The target is a phasin domain-containing protein from Xanthobacteraceae.

Target sequence: MADDPKLEIPPELRTIAEQGVDQARAAIDGFLNAAHKALDDAGRQLDVAHDSARDLGRTTLEFAEENIAAGFDFASRLAKASTVDEWARLHAEYVKEQASRLTEQAKTIGEHAGAATGLATGKKTGK

Starting binder, the first baseline: MLSAIRLMEDAVAKLDELTEAVIRDSGLSDDKRRIIRRSRSLLKSLFSRLKRAYLDFLERAEGGGDDDDSIIIIIRLL

Predicted complex (target, then binder):
């Protein structure tokens, strides 16, 4: 049977992609750190009654971090792929993994939003 | 910090060029082409949202970062 077609990635493109991903990841870490500080500053100004909103904000940021890390990992793997089949498989894996990740994140966000409004306990029956 | 966002965009653009070349030249099945388009869309959407959020954060900080900026960031994340 014929071999898998090889990806002929120019060495310059591979180097630019790898360096760009690494530098972008470092800059995004800085942004996420600044976002955490902004949430902490808001939390210091909020009283205990806003604990649920602070938890929702922190959880949302953590999920964004997971999504970003997965995206950069996928991009890095694509830059390193050596065959068309491996390249195609990486795409299929990312679609599957991202769909599962977003589903679990949505469940957790819904739980946090329900807790913040009291819906999780059902105490709002009849308003 | 802006140069890092530009490097990310350049990396994504180069991966796009590779994607188009592979799709054009490889004889991939329709199913593989569909998966690749979906994956590409997911990744580009993620980076677009990240860029927008980051630039919005920088603009708010330059415009006079205060407690209102923190509140807007929290609302956007919620």
């Amino acid at each position: 049977m014929a071999d898998d077609p090889k990806l002929e990635i120019p060495p310059e493109l591979r180097t630019i992609a790898e360096q760009g991903v690494d530098q972008a990841r470092a800059a995004i870490d800085g942004f996420l750190n600044a976002a955490h500080k902004a949430l902490d500053d808001a939390g210091r100004q909020l009283d205990v009654a806003h604990d649920s909103a602070r938890d929702l904000g922190r959880t949302t940021l953590e999920f964004a971090e997971e999504n970003i890390a997965a995206g950069f990992d996928f991009a890095s793997r694509l830059a390193k792929a050596s065959t068309v089949d491996e390249w195609a498989r990486l795409h299929a894996e990312y679609v599957k993994e991202q769909a599962s990740r977003l589903t679990e994140q949505a469940k957790t966000i819904g739980e946090h939003a329900g807790a913040a409004t009291g819906l999780a306990t059902g105490k709002k029956t009849g308003k | 910090m802006l140069s890092a966002i530009r490097l990310m965009e350049d990396a994504v653009a180069k991966l796009d060029e590779l994607t188009e070349a592979v799709i054009r030249d490889s004889g991939l099945s329709d199913d593989k082409r569909r998966i690749i388009r979906r994956s590409r869309s997911l990744l580009k959407s993620l980076f677009s949202r990240l860029k927008r959020a980051y630039l919005d954060f920088l603009e708010r900080a330059e415009g006079g970062g205060d407690d209102d900026d923190s509140i807007i960031i929290i609302i956007r994340l919620l």

All structures and changes in binding described here come from computer prediction, not from experiments.

How does the binder fare with R38E+L43Q+F47V, all in its second helix?

Result: Predicted affinity falls sharply. In the baseline, R38 rests against target V95, L43 against G71, F74 and Y94, and F47 against F72. The mutant cannot be placed reliably, but a polar glutamine and a small valine plausibly leave this hydrophobic surface poorly covered.

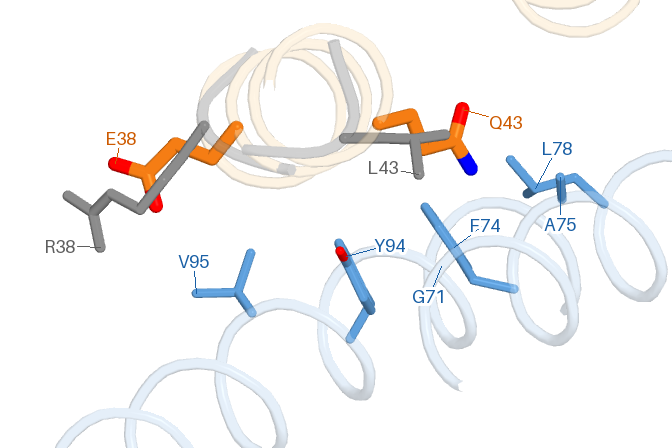
L43Q and R38E near target F74, Y94 and V95, with old side chains gray, new ones orange and target residues blue. The close-ups each come from a single predicted structure, whose polar contacts are dashed; only those that persist from model to model count as bonds in the text.

What does M8F+L15I do in the first helix?

Result: The pair is predicted to be damaging. Binder M8 lies against target A24 and F72, and L15 against A75. The mutant's position is uncertain. Both replacements are hydrophobic, so the difficulty may be shape: a rigid ring replaces a flexible chain, and a branch moves closer to the backbone.

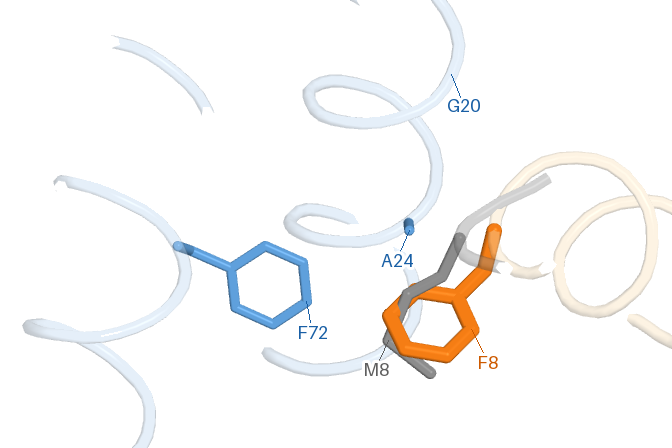
M8F beside target G20, A24 and F72.

What follows from S26N+L46Y+I74K?

Result: Predicted affinity decreases. Binder S26 normally meets target V84, L46 meets N67 and I68, and I74 grazes L39. No dependable complex emerges, though tyrosine could crowd its site and lysine brings charge to a nonpolar neighbor.

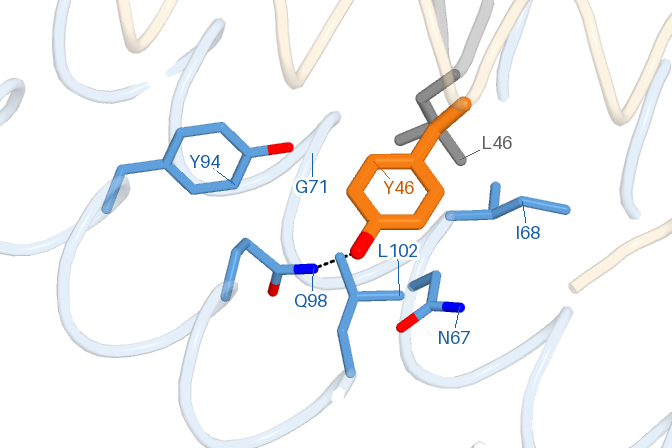
L46Y among target N67, I68, G71 and Y94.

How does M1F+L78K, at the binder's two ends, compare with the baseline?

Result: Predicted affinity falls. Binder M1 touches target A27, while L78 has no consistent partner. With the mutant's placement unresolved, these sparse contacts do not explain the loss.

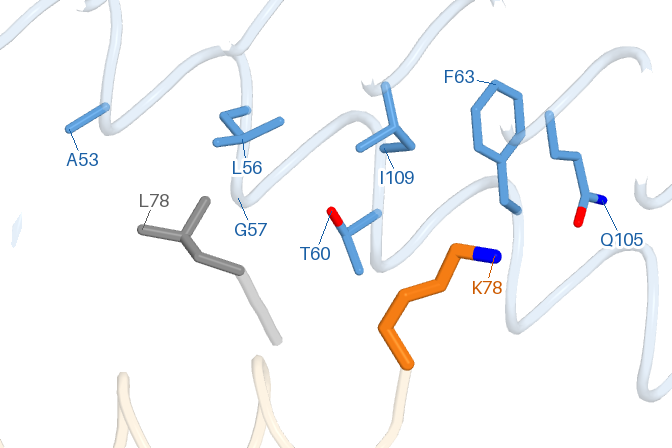
L78K near target L56, T60 and F63.

What is the effect of L46Y+L50M?

Result: This mutant is predicted to be severely damaging. Binder L46 and L50 share target I68, and L50 also reaches I28 and F31. No reliable arrangement is found, but reshaping neighboring leucines may spoil a close fit.

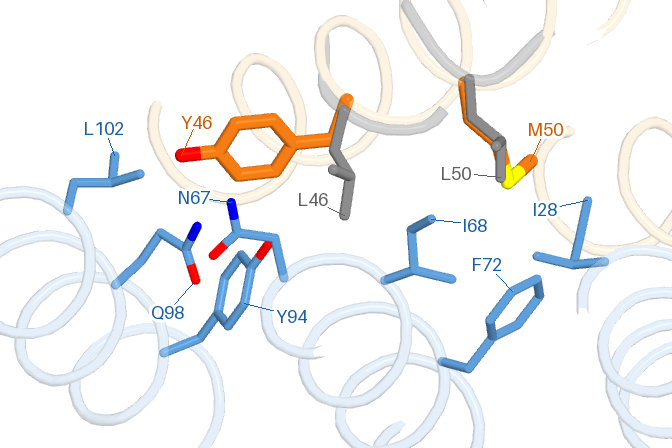
L50M and L46Y near target I28, N67, I68 and F72.

What happens with A4V+D67F?

Result: Predicted affinity increases, and this mutant becomes the baseline. Binder A4 only skims target Q23 and A24, whereas V4 settles against A27. In the third helix, D67 has no lasting contact, but F67 meets target L39, A42, G43, L46, A53 and R54. Burying a ring in this largely nonpolar patch is a likely benefit, although neither mutation is tested alone.

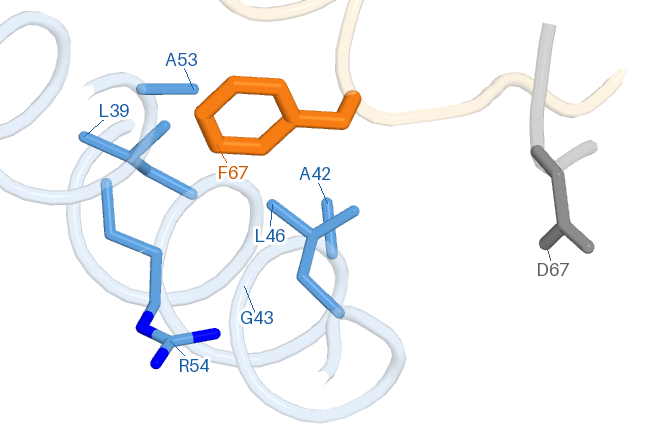
D67F with target L39, A42, G43, L46, A53 and R54.

How does the binder respond to L18I+I36V+R38E?

Result: The combination is predicted to be advantageous and is carried forward as the baseline. Binder I18 keeps leucine's contacts with target I9 and L13 and adds A17, A79 and W87. V36 retains target W87 but releases H91, and E38 gives up V95, only brushing H91. Binder S39 also gains a hydrogen bond to target W87. A closer fit around this tryptophan may outweigh the losses. The presence of R38E here suggests that L43Q or F47V drove the first mutant's decline.

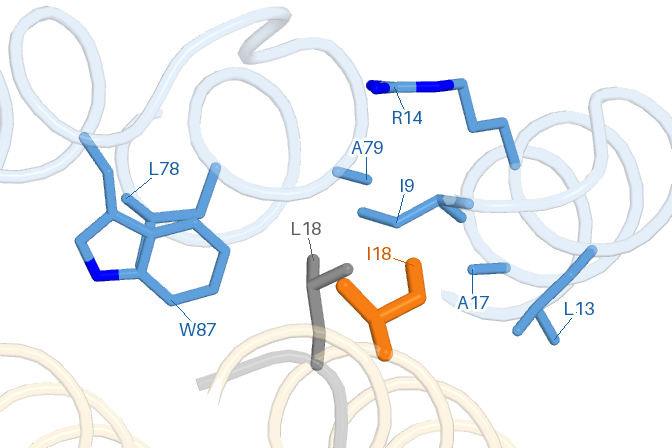
L18I among target I9, L13, A17, A79 and W87.

What does E38K+I71D+L77Q do?

Result: Predicted affinity decreases steeply. Binder K38 recovers target V95, but D71 loses isoleucine's contact with G57, and Q77 loses leucine's with A64 and I68. The binder shifts, pulling its I18 away from target A79 and W87. Making the third helix more polar probably weakens its hold on these nonpolar residues.

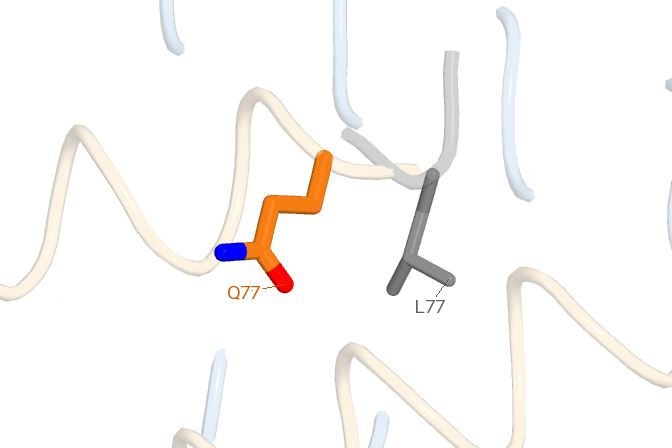
L77Q, with no target residue near enough to be drawn.

How does I18P+L50M+I74L fare?

Result: Predicted affinity falls heavily. In the baseline, I18 fills the site by target I9 and W87, L50 meets I28, I68 and F72, and I74 meets T60 and L61. The mutant has no trustworthy placement. Proline is a natural suspect because it interrupts a helix's backbone hydrogen bonds, but the other mutations may contribute.

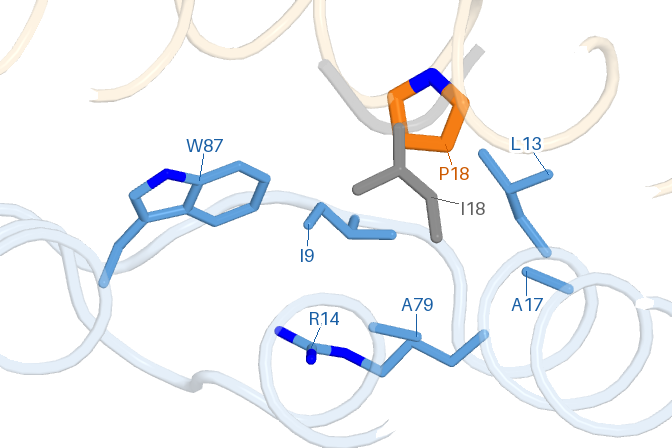
I18P near target I9, L13, A17 and W87.

What is the outcome of L46S+I71L?

Result: The pair is predicted to be strongly damaging. Binder L46 sits against target G71, whereas S46 makes only glancing contact with N67, I68, Y94 and Q98. Binder position 71 trades target G57 for L56. The binder moves, and its first helix loses contacts with target L13, A17 and V21. Serine may be too small and polar to fill the space beside a glycine.

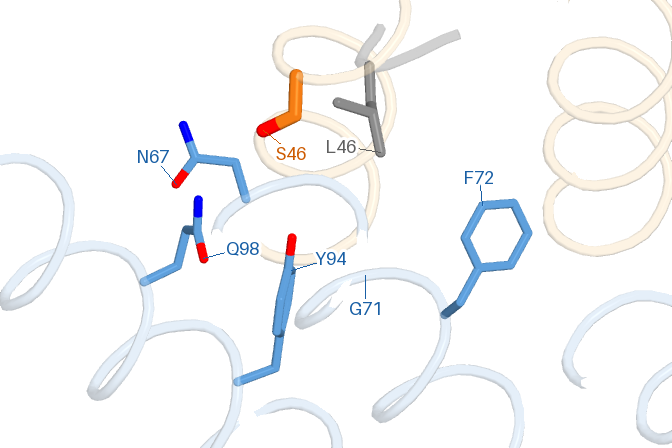
L46S near target N67, G71, Y94 and Q98.

What happens with K14L+D25I+L46I?

Result: There is a large decrease in predicted affinity. Binder L14 touches target I16 and A17 just as lysine does, and I25 loses aspartate's faint contact with P5 and K6. I46 moves from target G71 to N67 and I68, while binder E17 and I18 both lose target L13. Added hydrophobicity appears to be of little use without a matching shape.

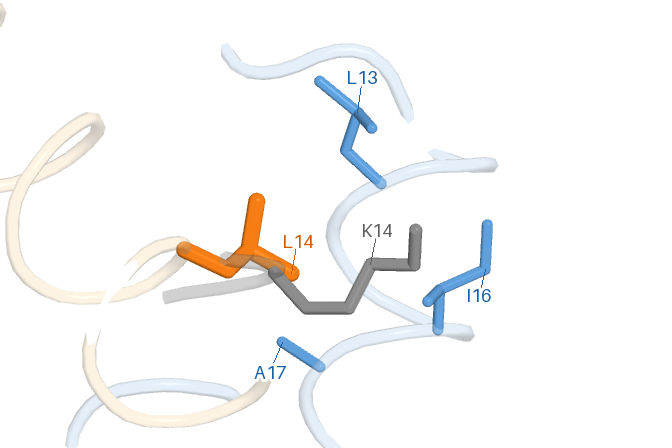
K14L beside target L13, I16 and A17.

What does S39W+I74W+L78Y do to the complex?

Result: Predicted affinity falls a long way. Binder S39 hydrogen-bonds to target W87 and H91, I74 rests on T60 and L61, and L78 now lies against T60, F63 and A64. The mutant's arrangement is uncertain, but tryptophan removes the serine hydroxyl, and the larger rings may overfill occupied sites.

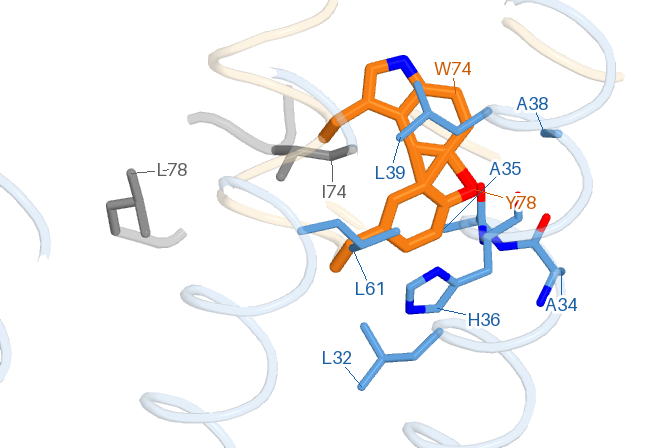
L78Y and I74W with target L32, A35, L39 and L61.

How does E38S+L46N+F57T compare?

Result: This mutant is predicted to be highly damaging. Binder E38 has little contact to lose, but L46 covers target G71, and F57 spans F31, A34, A35 and A38. Although no complex can be modelled with confidence, smaller or more polar residues would be expected to cover those two sites poorly.

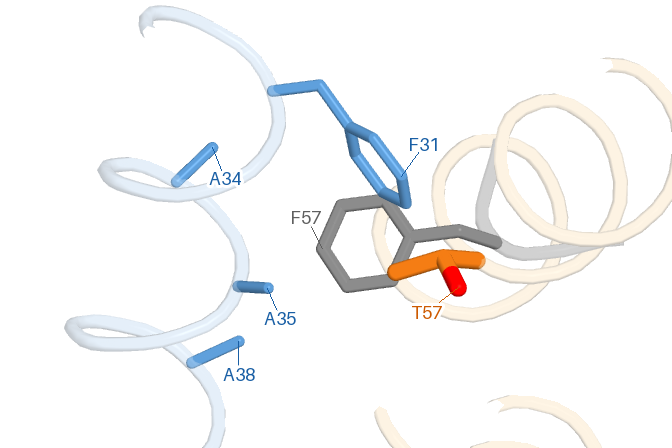
F57T near target F31, A34, A35 and A38.

What follows from L7Y+D25E+F57I?

Result: Predicted affinity decreases. Binder Y7 adds target A24 to leucine's contact with Q23, while E25 loses the light touch on P5 and K6. I57 keeps target F31 but no longer reaches A34, A35 or A38. Isoleucine seems a poor substitute for a broad ring over these alanines, though binder I18 also loses target A17 and A79.

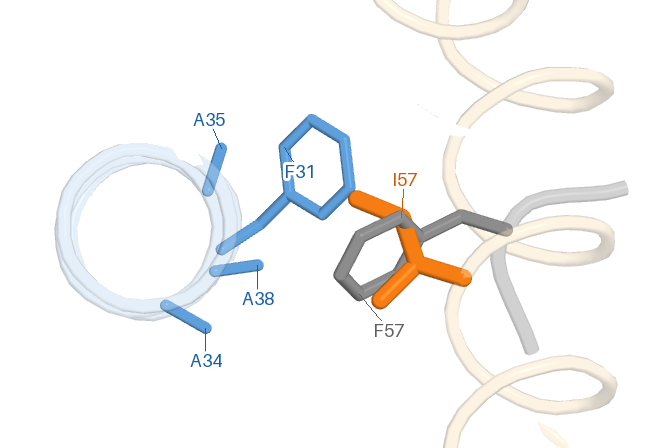
F57I beside target F31, A34, A35 and A38.

What is the effect of S39I+F57Y+I74L?

Result: Predicted affinity falls markedly, and the binder's position becomes unclear. Isoleucine cannot make serine's side-chain hydrogen bonds to target W87 and H91. Y57 adds a hydroxyl near the alanine patch, and L74 changes the shape facing target T60 and L61. Any of these could be responsible.

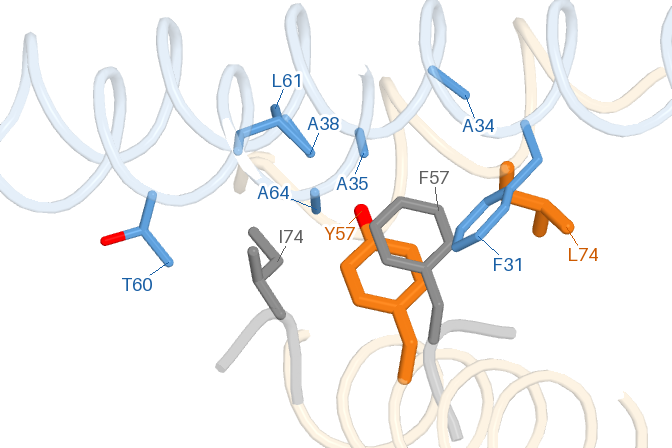
F57Y and I74L near target F31, A35, T60 and L61.

How does the binder fare with A21F+A53G+S70V?

Result: Predicted affinity rises greatly, and the mutant becomes the baseline. Binder A21 and S70 have no regular partners, whereas F21 lies along target E8, I9 and P10, and V70 meets A38 and L39. G53 grazes target F31 as alanine does, and binder L77 switches from target A64 to F31. Covering more nonpolar surface at both ends of the interface probably helps, though the individual contributions are unknown.

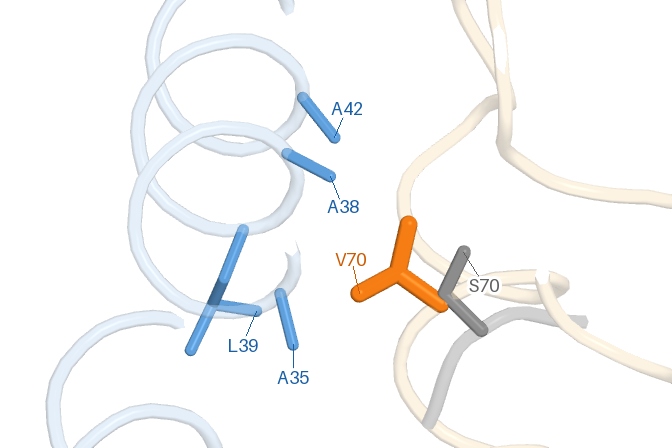
S70V among target A35, A38, L39 and A42.

This mutant is the best design overall, with a confidently modelled interface and far higher predicted affinity than the start. It carries A4V+L18I+A21F+I36V+R38E+A53G+D67F+S70V.

Final binder: MLSVIRLMEDAVAKLDEITEFVIRDSGLSDDKRRIVRESRSLLKSLFSRLKRGYLDFLERAEGGGDFDDVIIIIIRLL

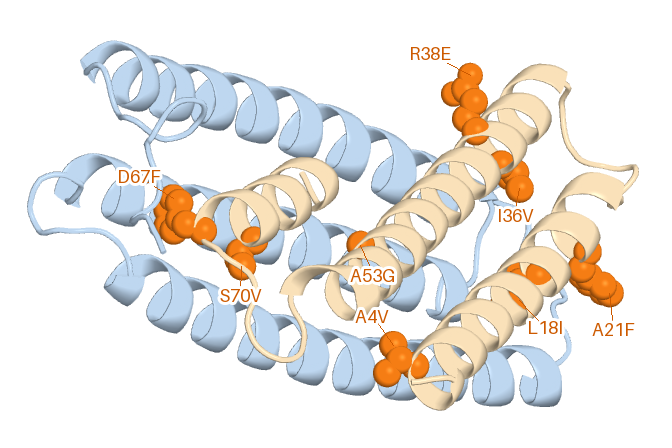
The final complex, with the target pale blue, the binder pale orange and side chains that differ from the start as orange spheres.

The predictions favor a long, well-fitted hydrophobic face on the binder. In the first helix, that means valine at 4 against target A27, isoleucine at 18 between I9 and W87, and phenylalanine at 21 along the E8 to P10 loop. In the second, leucines at 43, 46 and 50 and phenylalanine at 47 cover target I28, I68, G71, F72 and F74, while phenylalanine at 57 spans F31 and nearby alanines. In the third, phenylalanine at 67, valine at 70 and isoleucine at 74 surround target L39. Two polar features accompany this face: binder S39 hydrogen-bonds to target W87 and H91, and binder K32 forms a salt bridge with target D85.

The predictions favor adding nonpolar side chains where unused positions can reach the target. They disfavor polar replacements at established hydrophobic contacts, proline at 18, bulky residues at 39, and the substitutions tried at 46, 50, 57 and 74. Because every mutant combines mutations, these preferences for individual positions remain inferences.